The site on this target, a DUF4440 domain-containing protein from the Terrabacteria group, posed a problem of mixed chemistry. Long, flexible arginines lay among acidic residues and aromatic rings, spread over strands, helices and loops. A binder had to negotiate both signs of charge while repaying the cost of stripping water from polar groups.

The target sequence was: MGGMTGPDRPAAEAPVSDHDRELILGAATDYIESWLDGDAERMARCLHPDLVKRSVDLTDDGPVVDTISRDDMVDATRAGRGRRYERPYDVDLFDAYGDIATVRVWSSVYMDYLHVGRFGDTWRLVNVLWQRRPGR

The starting design, a 75-residue minibinder, was: SKEVEEKLKIADAKLKEKESSIPPNLKAVQVIVIQNNGDYIEFEYLLLTKNGKRAYAVIRVPKEDGGKPEFTLEV

Predicted structure:
Amino acid sequence: MGGMTGPDRPAAEAPVSDHDRELILGAATDYIESWLDGDAERMARCLHPDLVKRSVDLTDDGPVVDTISRDDMVDATRAGRGRRYERPYDVDLFDAYGDIATVRVWSSVYMDYLHVGRFGDTWRLVNVLWQRRPGR
Amino acid sequence: SKEVEEKLKIADAKLKEKESSIPPNLKAVQVIVIQNNGDYIEFEYLLLTKNGKRAYAVIRVPKEDGGKPEFTLEV
């Protein structure tokens, strides 16, 4: 048992049920589908009020970080800015521990790394780190 | 694809033609194809300020030779 690789029994320490895993994937699905559909109410339900999205964008002067608040994301969704993109996407749960999870959503134009948290009986997005995918 | 590369040159020229219509604090830093399933190819340019505030220029280029590209700015 390698003591430098982490806790000896992480899965038993803070288990996440199969039902919670489904809810986590559901929140990620709500996020991308609401964006593509322009469904602001569905977007608002999957985002924690304190959600922040950050992108890393490459410029001629190097990388820059852009920040988008929860309300900005809901407003952009209501405006239909996601409806112009192609619909196929994949959702992959990378890890879940206690009340937090990491999910990857990759779509036609985005690579999104989500942090999802449990709040009562729901799971909501708390952070998004994302980047636009190269031209297709 | 060769078609996308050829049409991107047309989109770049249209963006340059419309340069005066874009606020001068925004610089194009990336372009992606967002639609290629119909009679046109649609290019989306990411425009950023130095503070990272974003806007988009969308240029629709007809696949038909001689087709007239269309420009839309979304701030």

All structures and binding effects described here were computed predictions, with no experimental measurement behind them. Each mutant was made from, and compared with, the best design up to that point, called the working design. Mutations always refer to the binder, which initially met the target through four strands.

## Mutant 1: position 32

I32A was predicted to bind about as well as the starting design, which remained the working design. In the first strand, isoleucine had packed against target V109, R132 and G135; alanine only grazed them. Binder E44 gained packing against R132, and the branched side chain appeared dispensable.

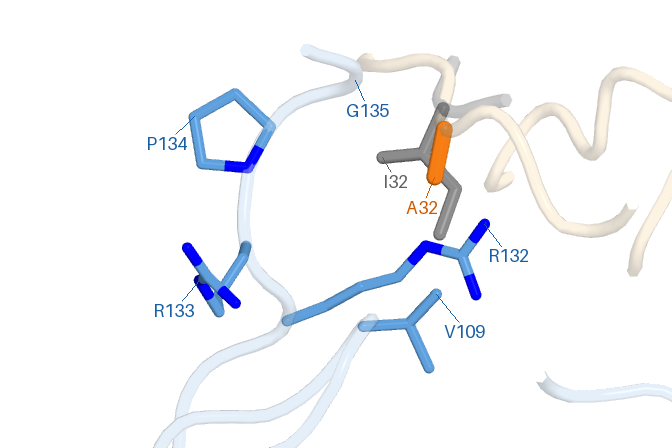
I32A beside target V109, R132 and G135, with the old side chain gray, the new one orange and target residues blue. Here and below, any dashes link polar atoms that lie close in one sampled model; the text follows the consensus of the predictions, so the two can differ.

## Mutant 2: positions 30, 58 and 74

Q30S/V58Y/E74V was predicted to bind better and became the working design. Serine kept glutamine's hydrogen bond to target R132. In the third strand, where valine had made no steady contact, tyrosine packed against target R84 and hydrogen-bonded to target Y85. In the fourth, V74 exchanged a salt bridge with R84 for packing on target R81. Tyrosine's ring and hydroxyl plausibly suited this mixed surface, though no mutation was isolated.

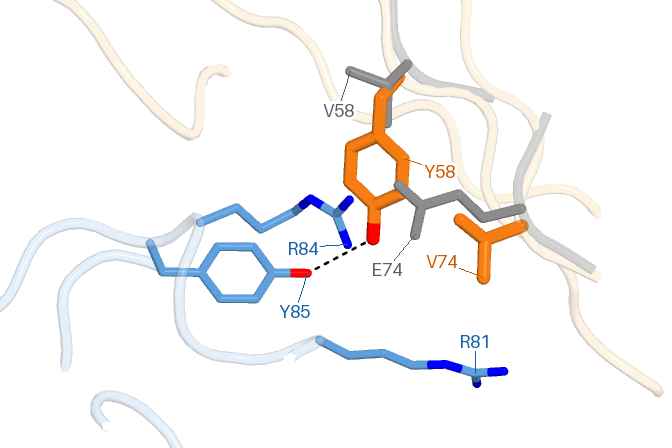
V58Y and E74V with target R81, R84 and Y85.

## Mutant 3: position 44

E44Q was predicted to bind far worse and was set aside. No reliable binding arrangement emerged. The second-strand glutamate had formed a salt bridge with target R132 and both packed against and hydrogen-bonded to target Y85. Because glutamine preserves the size and much of the hydrogen-bonding capacity, the missing negative charge was the likely cause.

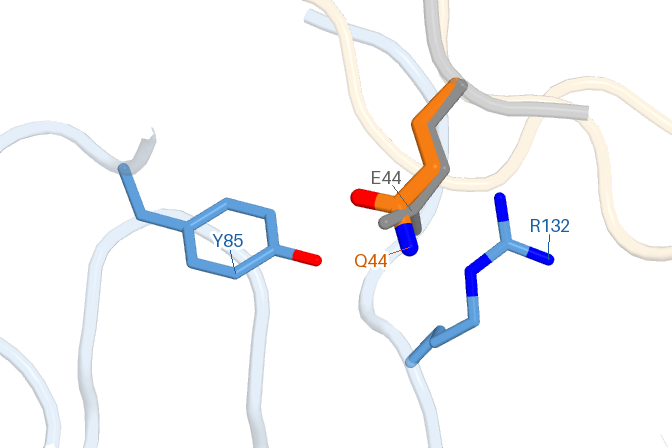
E44Q laid onto the earlier design's pose, with target Y85 and R132.

## Mutant 4: positions 44 and 58

The double mutant E44F/Y58D was also predicted to bind far worse, with no trustworthy placement on the target, and was discarded. Phenylalanine could not reproduce the salt bridge to target R132, and aspartate lacked the ring that had rested on target R84. Given E44Q, losing the glutamate may have been sufficient, leaving the effect of Y58D unknown.

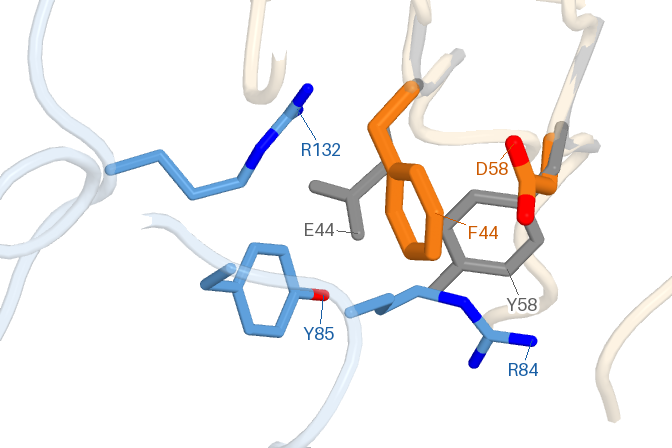
E44F and Y58D superimposed on the earlier pose, with target R84, Y85 and R132.

## Mutant 5: positions 4, 30 and 33

V4S/S30F/V33A was predicted to bind far worse and was dropped; its position on the target was uncertain. Helical V4 had made no steady contact, and V33 only marginal ones. S30F replaced a hydroxyl bonded to target R132 with a bulky nonpolar ring, a plausible liability, although shrinking the valines might also have weakened the fold.

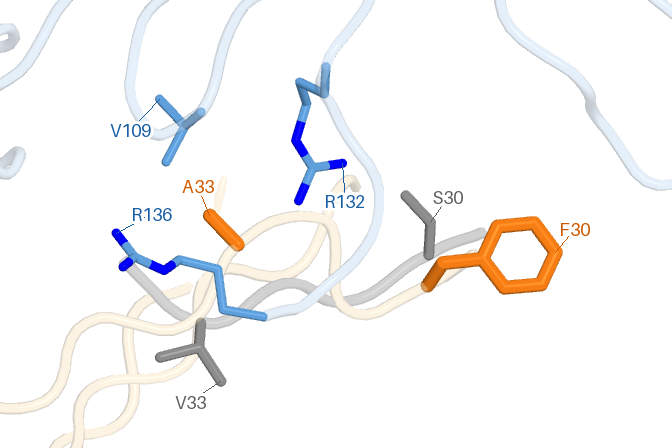
S30F and V33A laid onto the earlier pose, near target V109, R132 and R136.

## Mutant 6: positions 30 and 46

With S30Q/L46Q, the binder was predicted to bind worse and could not be placed with confidence. Neither mutation was kept. Glutamine at 30 had already hydrogen-bonded to target R132 in the starting design, so suspicion fell more on L46Q, which made polar a second-strand side chain packed against that arginine.

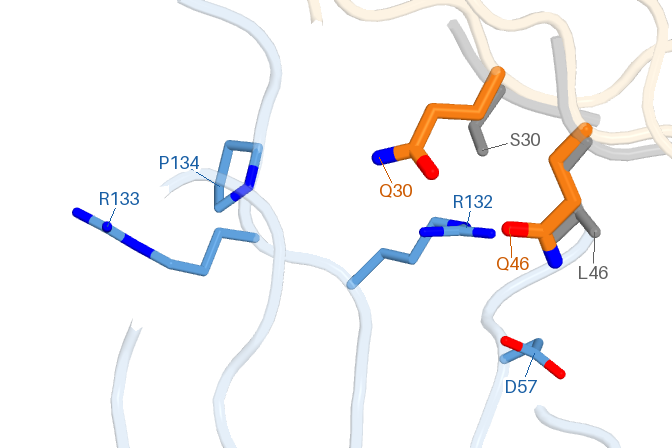
L46Q and S30Q with target D57, R132, R133 and P134.

## Mutant 7: positions 15 and 29

L15F/V29T was predicted to bind better, and both mutations were carried forward. Helical position 15 had no steady target contact before or after, and threonine, like valine, merely brushed target L58. Elsewhere, binder V31 gained a backbone hydrogen bond with target R136, while binder R60 approached the like-charged target R84. The mutated residues' own contacts did not explain the gain.

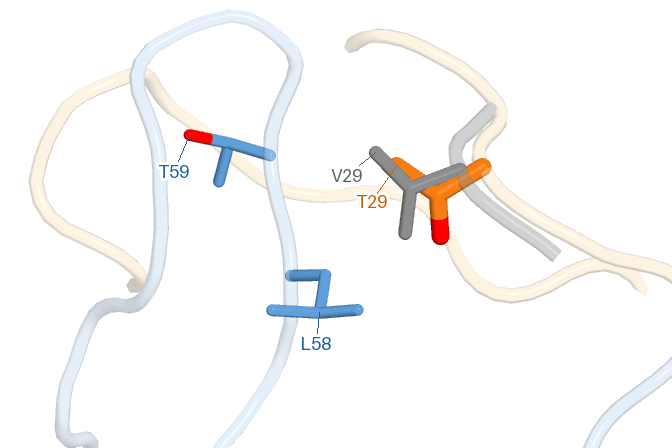
V29T beside target L58 and T59.

## Mutant 8: position 42

The charge reversal E42R was predicted to bind far worse, yielded no dependable complex and was rejected. This second-strand glutamate had formed a salt bridge with target R84. Arginine presumably turned attraction into repulsion, in a region where binder R60 already supplied positive charge.

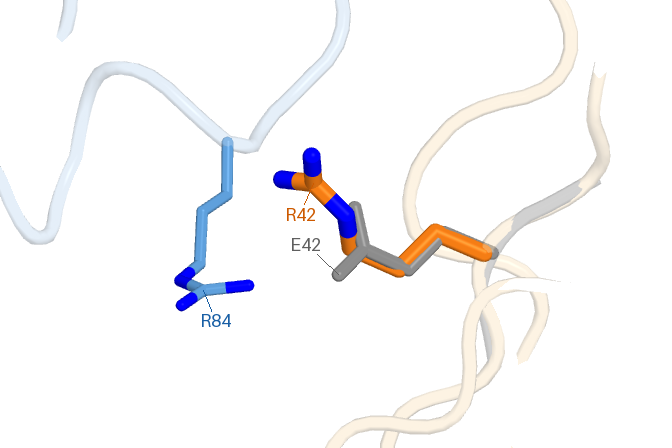
E42R superimposed on the earlier pose, with target R84.

## Mutant 9: positions 1, 4 and 53

S1Y/V4Q/K53N was predicted to bind far worse and was not retained. Positions 1 and 4 made no steady target contact in either form. Third-strand K53 had formed a salt bridge with target D66, which the shorter, neutral asparagine scarcely reached, and binder L48 lost its packing on target T59. The missing ion pair was the most direct explanation, though not an isolated one.

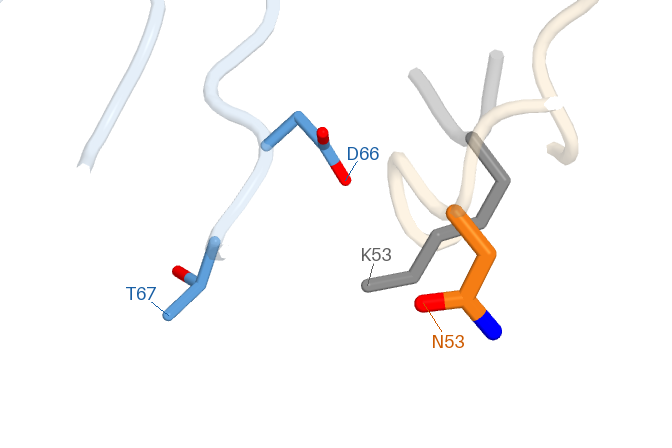
K53N with target D66 and T67.

## Mutant 10: positions 31 and 72

V31D/T72Q was predicted to bind far worse, with no credible docking, and was abandoned. V31 had bonded to target R136 backbone to backbone, while fourth-strand T72 had lightly touched target R84. Both replacements removed β-branched residues, which favor strands, so disruption of the binder's sheet was one possible cause.

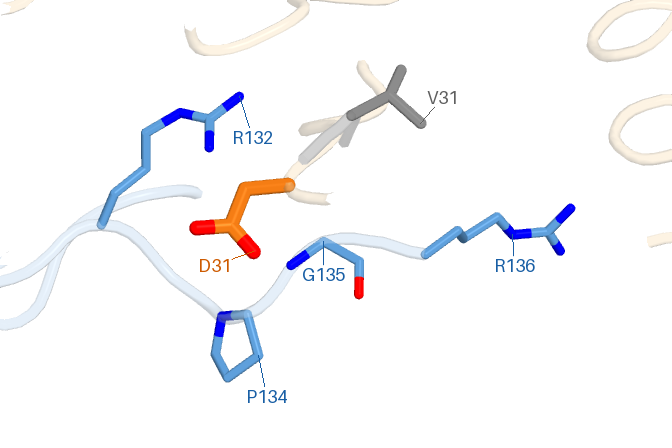
V31D laid onto the earlier pose, near target R132, G135 and R136.

## Mutant 11: positions 46 and 48

The second-strand pair L46V/L48N was predicted to bind far worse, leaving the working design unchanged. Valine still packed on target R132, but asparagine kept only target T59 of leucine's two partners, losing D57. A salt bridge from binder K27 to target D60 and hydrogen bonds from binder E44 and Y58 also disappeared, suggesting that the strand sat less snugly.

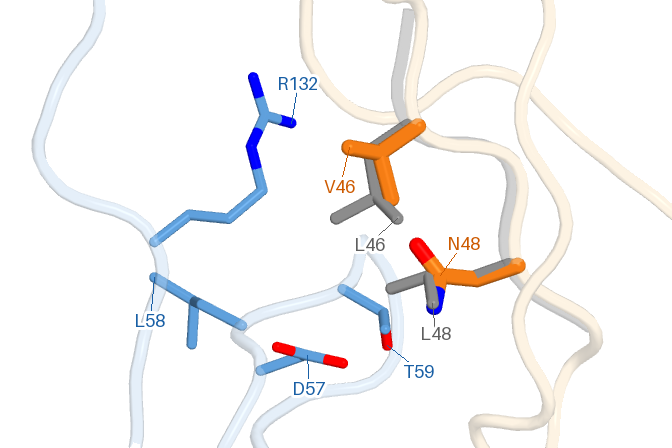
L46V and L48N with target D57, T59 and R132.

## Mutant 12: position 48

L48H was predicted to bind better and became the working design. Histidine preserved leucine's packing against target D57 and T59 and added a hydrogen bond to D57. Binder Y58 gained packing on target R81, although binder R54 lost a salt bridge to target D66. The imidazole ring probably helped by covering the surface while offering the carboxylate a polar partner.

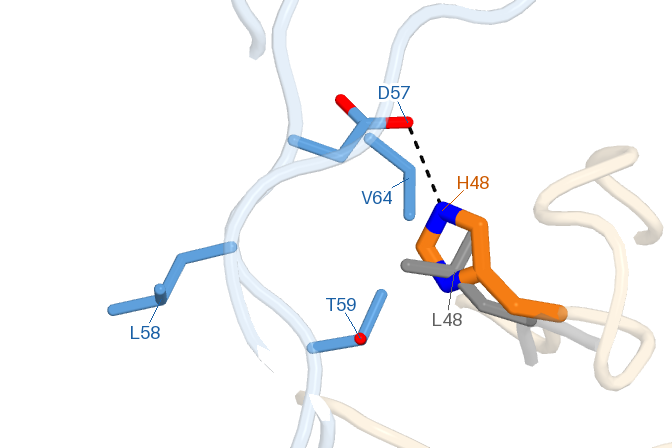
L48H with target D57, T59 and V64.

## Mutant 13: positions 12, 42 and 60

D12N/E42I/R60I was predicted to bind worse and was set aside. Helical D12 lost its salt bridge to target R136, and I42 offered target R84 only packing in place of an ion pair. Backbone hydrogen bonds from binder V31, I34 and E44 also vanished. R60I removed a positive charge near R84, but any relief was apparently outweighed.

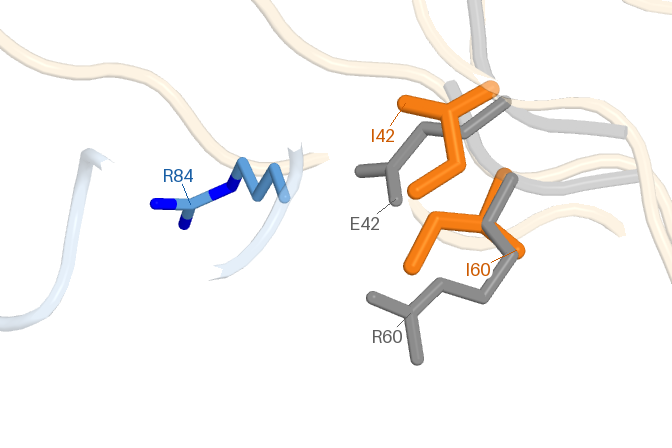
E42I and R60I with target R84.

## Mutant 14: positions 34 and 36

I34S/N36D, in and just beyond the first strand's hydrophobic stretch, was predicted to bind far worse and was discarded. Isoleucine had packed against target R84, Y85 and V109; serine retained only Y85. Both positions lost backbone hydrogen bonds with target E86. Reduced nonpolar coverage and an aspartate near that glutamate could each have contributed.

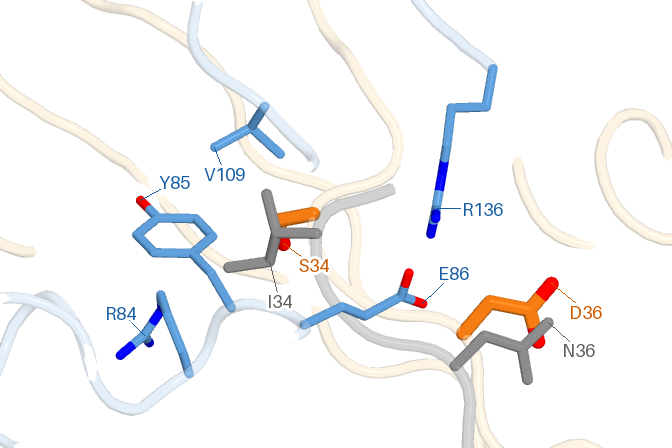
I34S and N36D with target R84, Y85, E86 and V109.

## Mutant 15: positions 31 and 48

V31I/H48N was predicted to bind worse and was not kept. I31 lost valine's packing and backbone bond with target R136. N48 gave up the hydrogen bond to target D57 and hardly touched D57 or T59. As in mutant 11, asparagine seemed too small to cover this patch, though both times another mutation accompanied it.

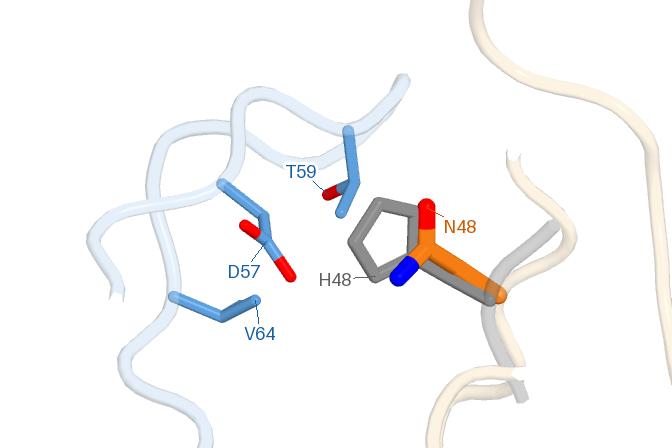
H48N with target D57, T59 and V64.

## Mutant 16: positions 32 and 35

I32A/Q35M was predicted to bind better and replaced the working design. Alanine packed on target R132 but relinquished target V109. Methionine lay against target Y85 and E86, which glutamine had only skimmed. Binder S30 gained a backbone hydrogen bond to R132, and binder E44 a hydrogen bond to target Y110. Since I32A alone had been neutral, methionine's flexible nonpolar chain was the likelier contributor, although the surrounding sequence had changed since.

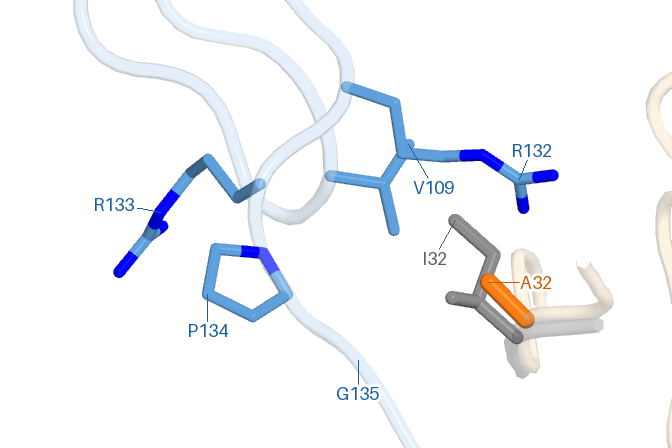
I32A with target V109, R132 and G135.

## Mutant 17: position 53

K53L was predicted to bind worse, so lysine stayed. Leucine lost both the salt bridge and the close packing with target D66, and neighboring binder R54 lost its hydrogen bond to target Y110. This single mutation supported the inference from mutant 9 that a long, positive side chain suited the position.

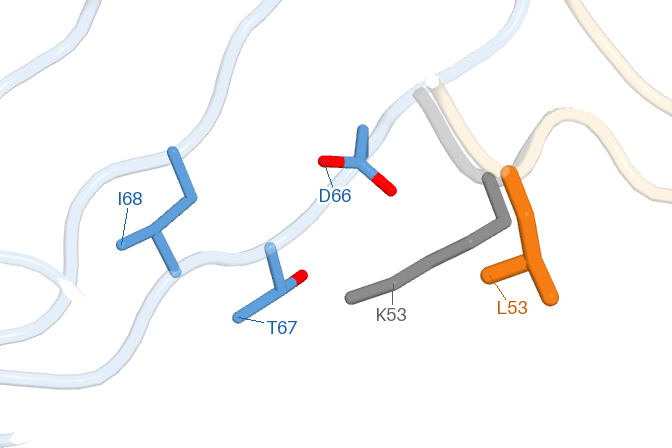
K53L with target D66, T67 and I68.

## Mutant 18: positions 56 and 58

Y56F/Y58P was predicted to bind far worse and was rejected. F56 still packed on target R81 but could not hydrogen-bond to it. P58 kept packing on target R84 while losing tyrosine's contacts with R81 and Y85, and binder S30 lost its bonds to target R132. Besides the missing hydroxyls, proline, which lacks a backbone NH, may have distorted the third strand.

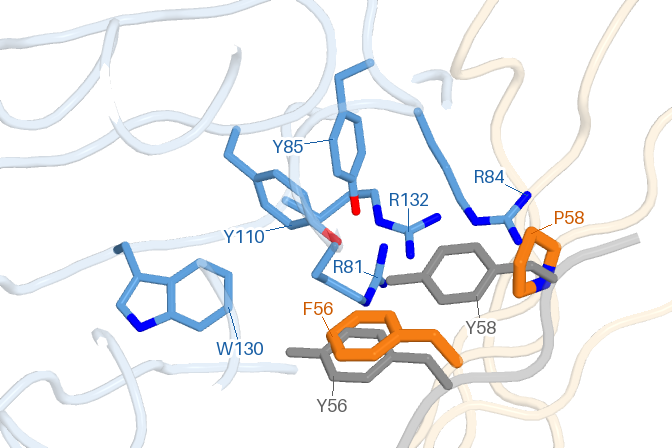
Y56F and Y58P with target R81, R84, Y85 and R132.

## What the predictions favored

The best design overall was mutant 16, carrying L15F/V29T/Q30S/I32A/Q35M/L48H/V58Y/E74V. It was predicted to bind far better than the starting design, with a confidently modelled interface.

Its sequence was: SKEVEEKLKIADAKFKEKESSIPPNLKATSVAVIMNNGDYIEFEYLLHTKNGKRAYAYIRVPKEDGGKPEFTLVV

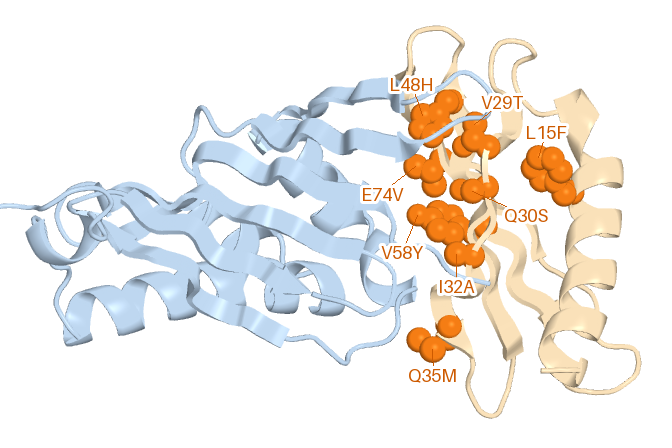
The whole final complex, with the target pale blue, the binder pale orange and side chains that differ from the start as orange spheres.

The predictions favored complementary charges placed residue by residue. Binder E44 opposite target R132, E42 opposite target R84, and K53 opposite target D66 each had support from a single mutation. Binder R54 paired with target D57 throughout much of the modelling but was never mutated.

Around these ion pairs, the models favored side chains that combined packing with hydrogen bonding: histidine at binder position 48 against target D57 and T59, and tyrosines at 56 and 58 against target R81 and, for Y58, R84 and Y85. Nonpolar I34 and M35 covered the region of target Y85, while binder L46, the small A32 and the hydroxyl-bearing S30 met target R132. Apart from H48 and A32, the evidence for these came from combined mutations.

The changes to avoid, on these predictions, were neutralizing or reversing the paired charges at 42, 44 and 53. Less certainly, the models disfavored small polar residues at 34 and 48, a bulky ring at 30, and strand-weakening residues such as aspartate at 31 or proline at 58.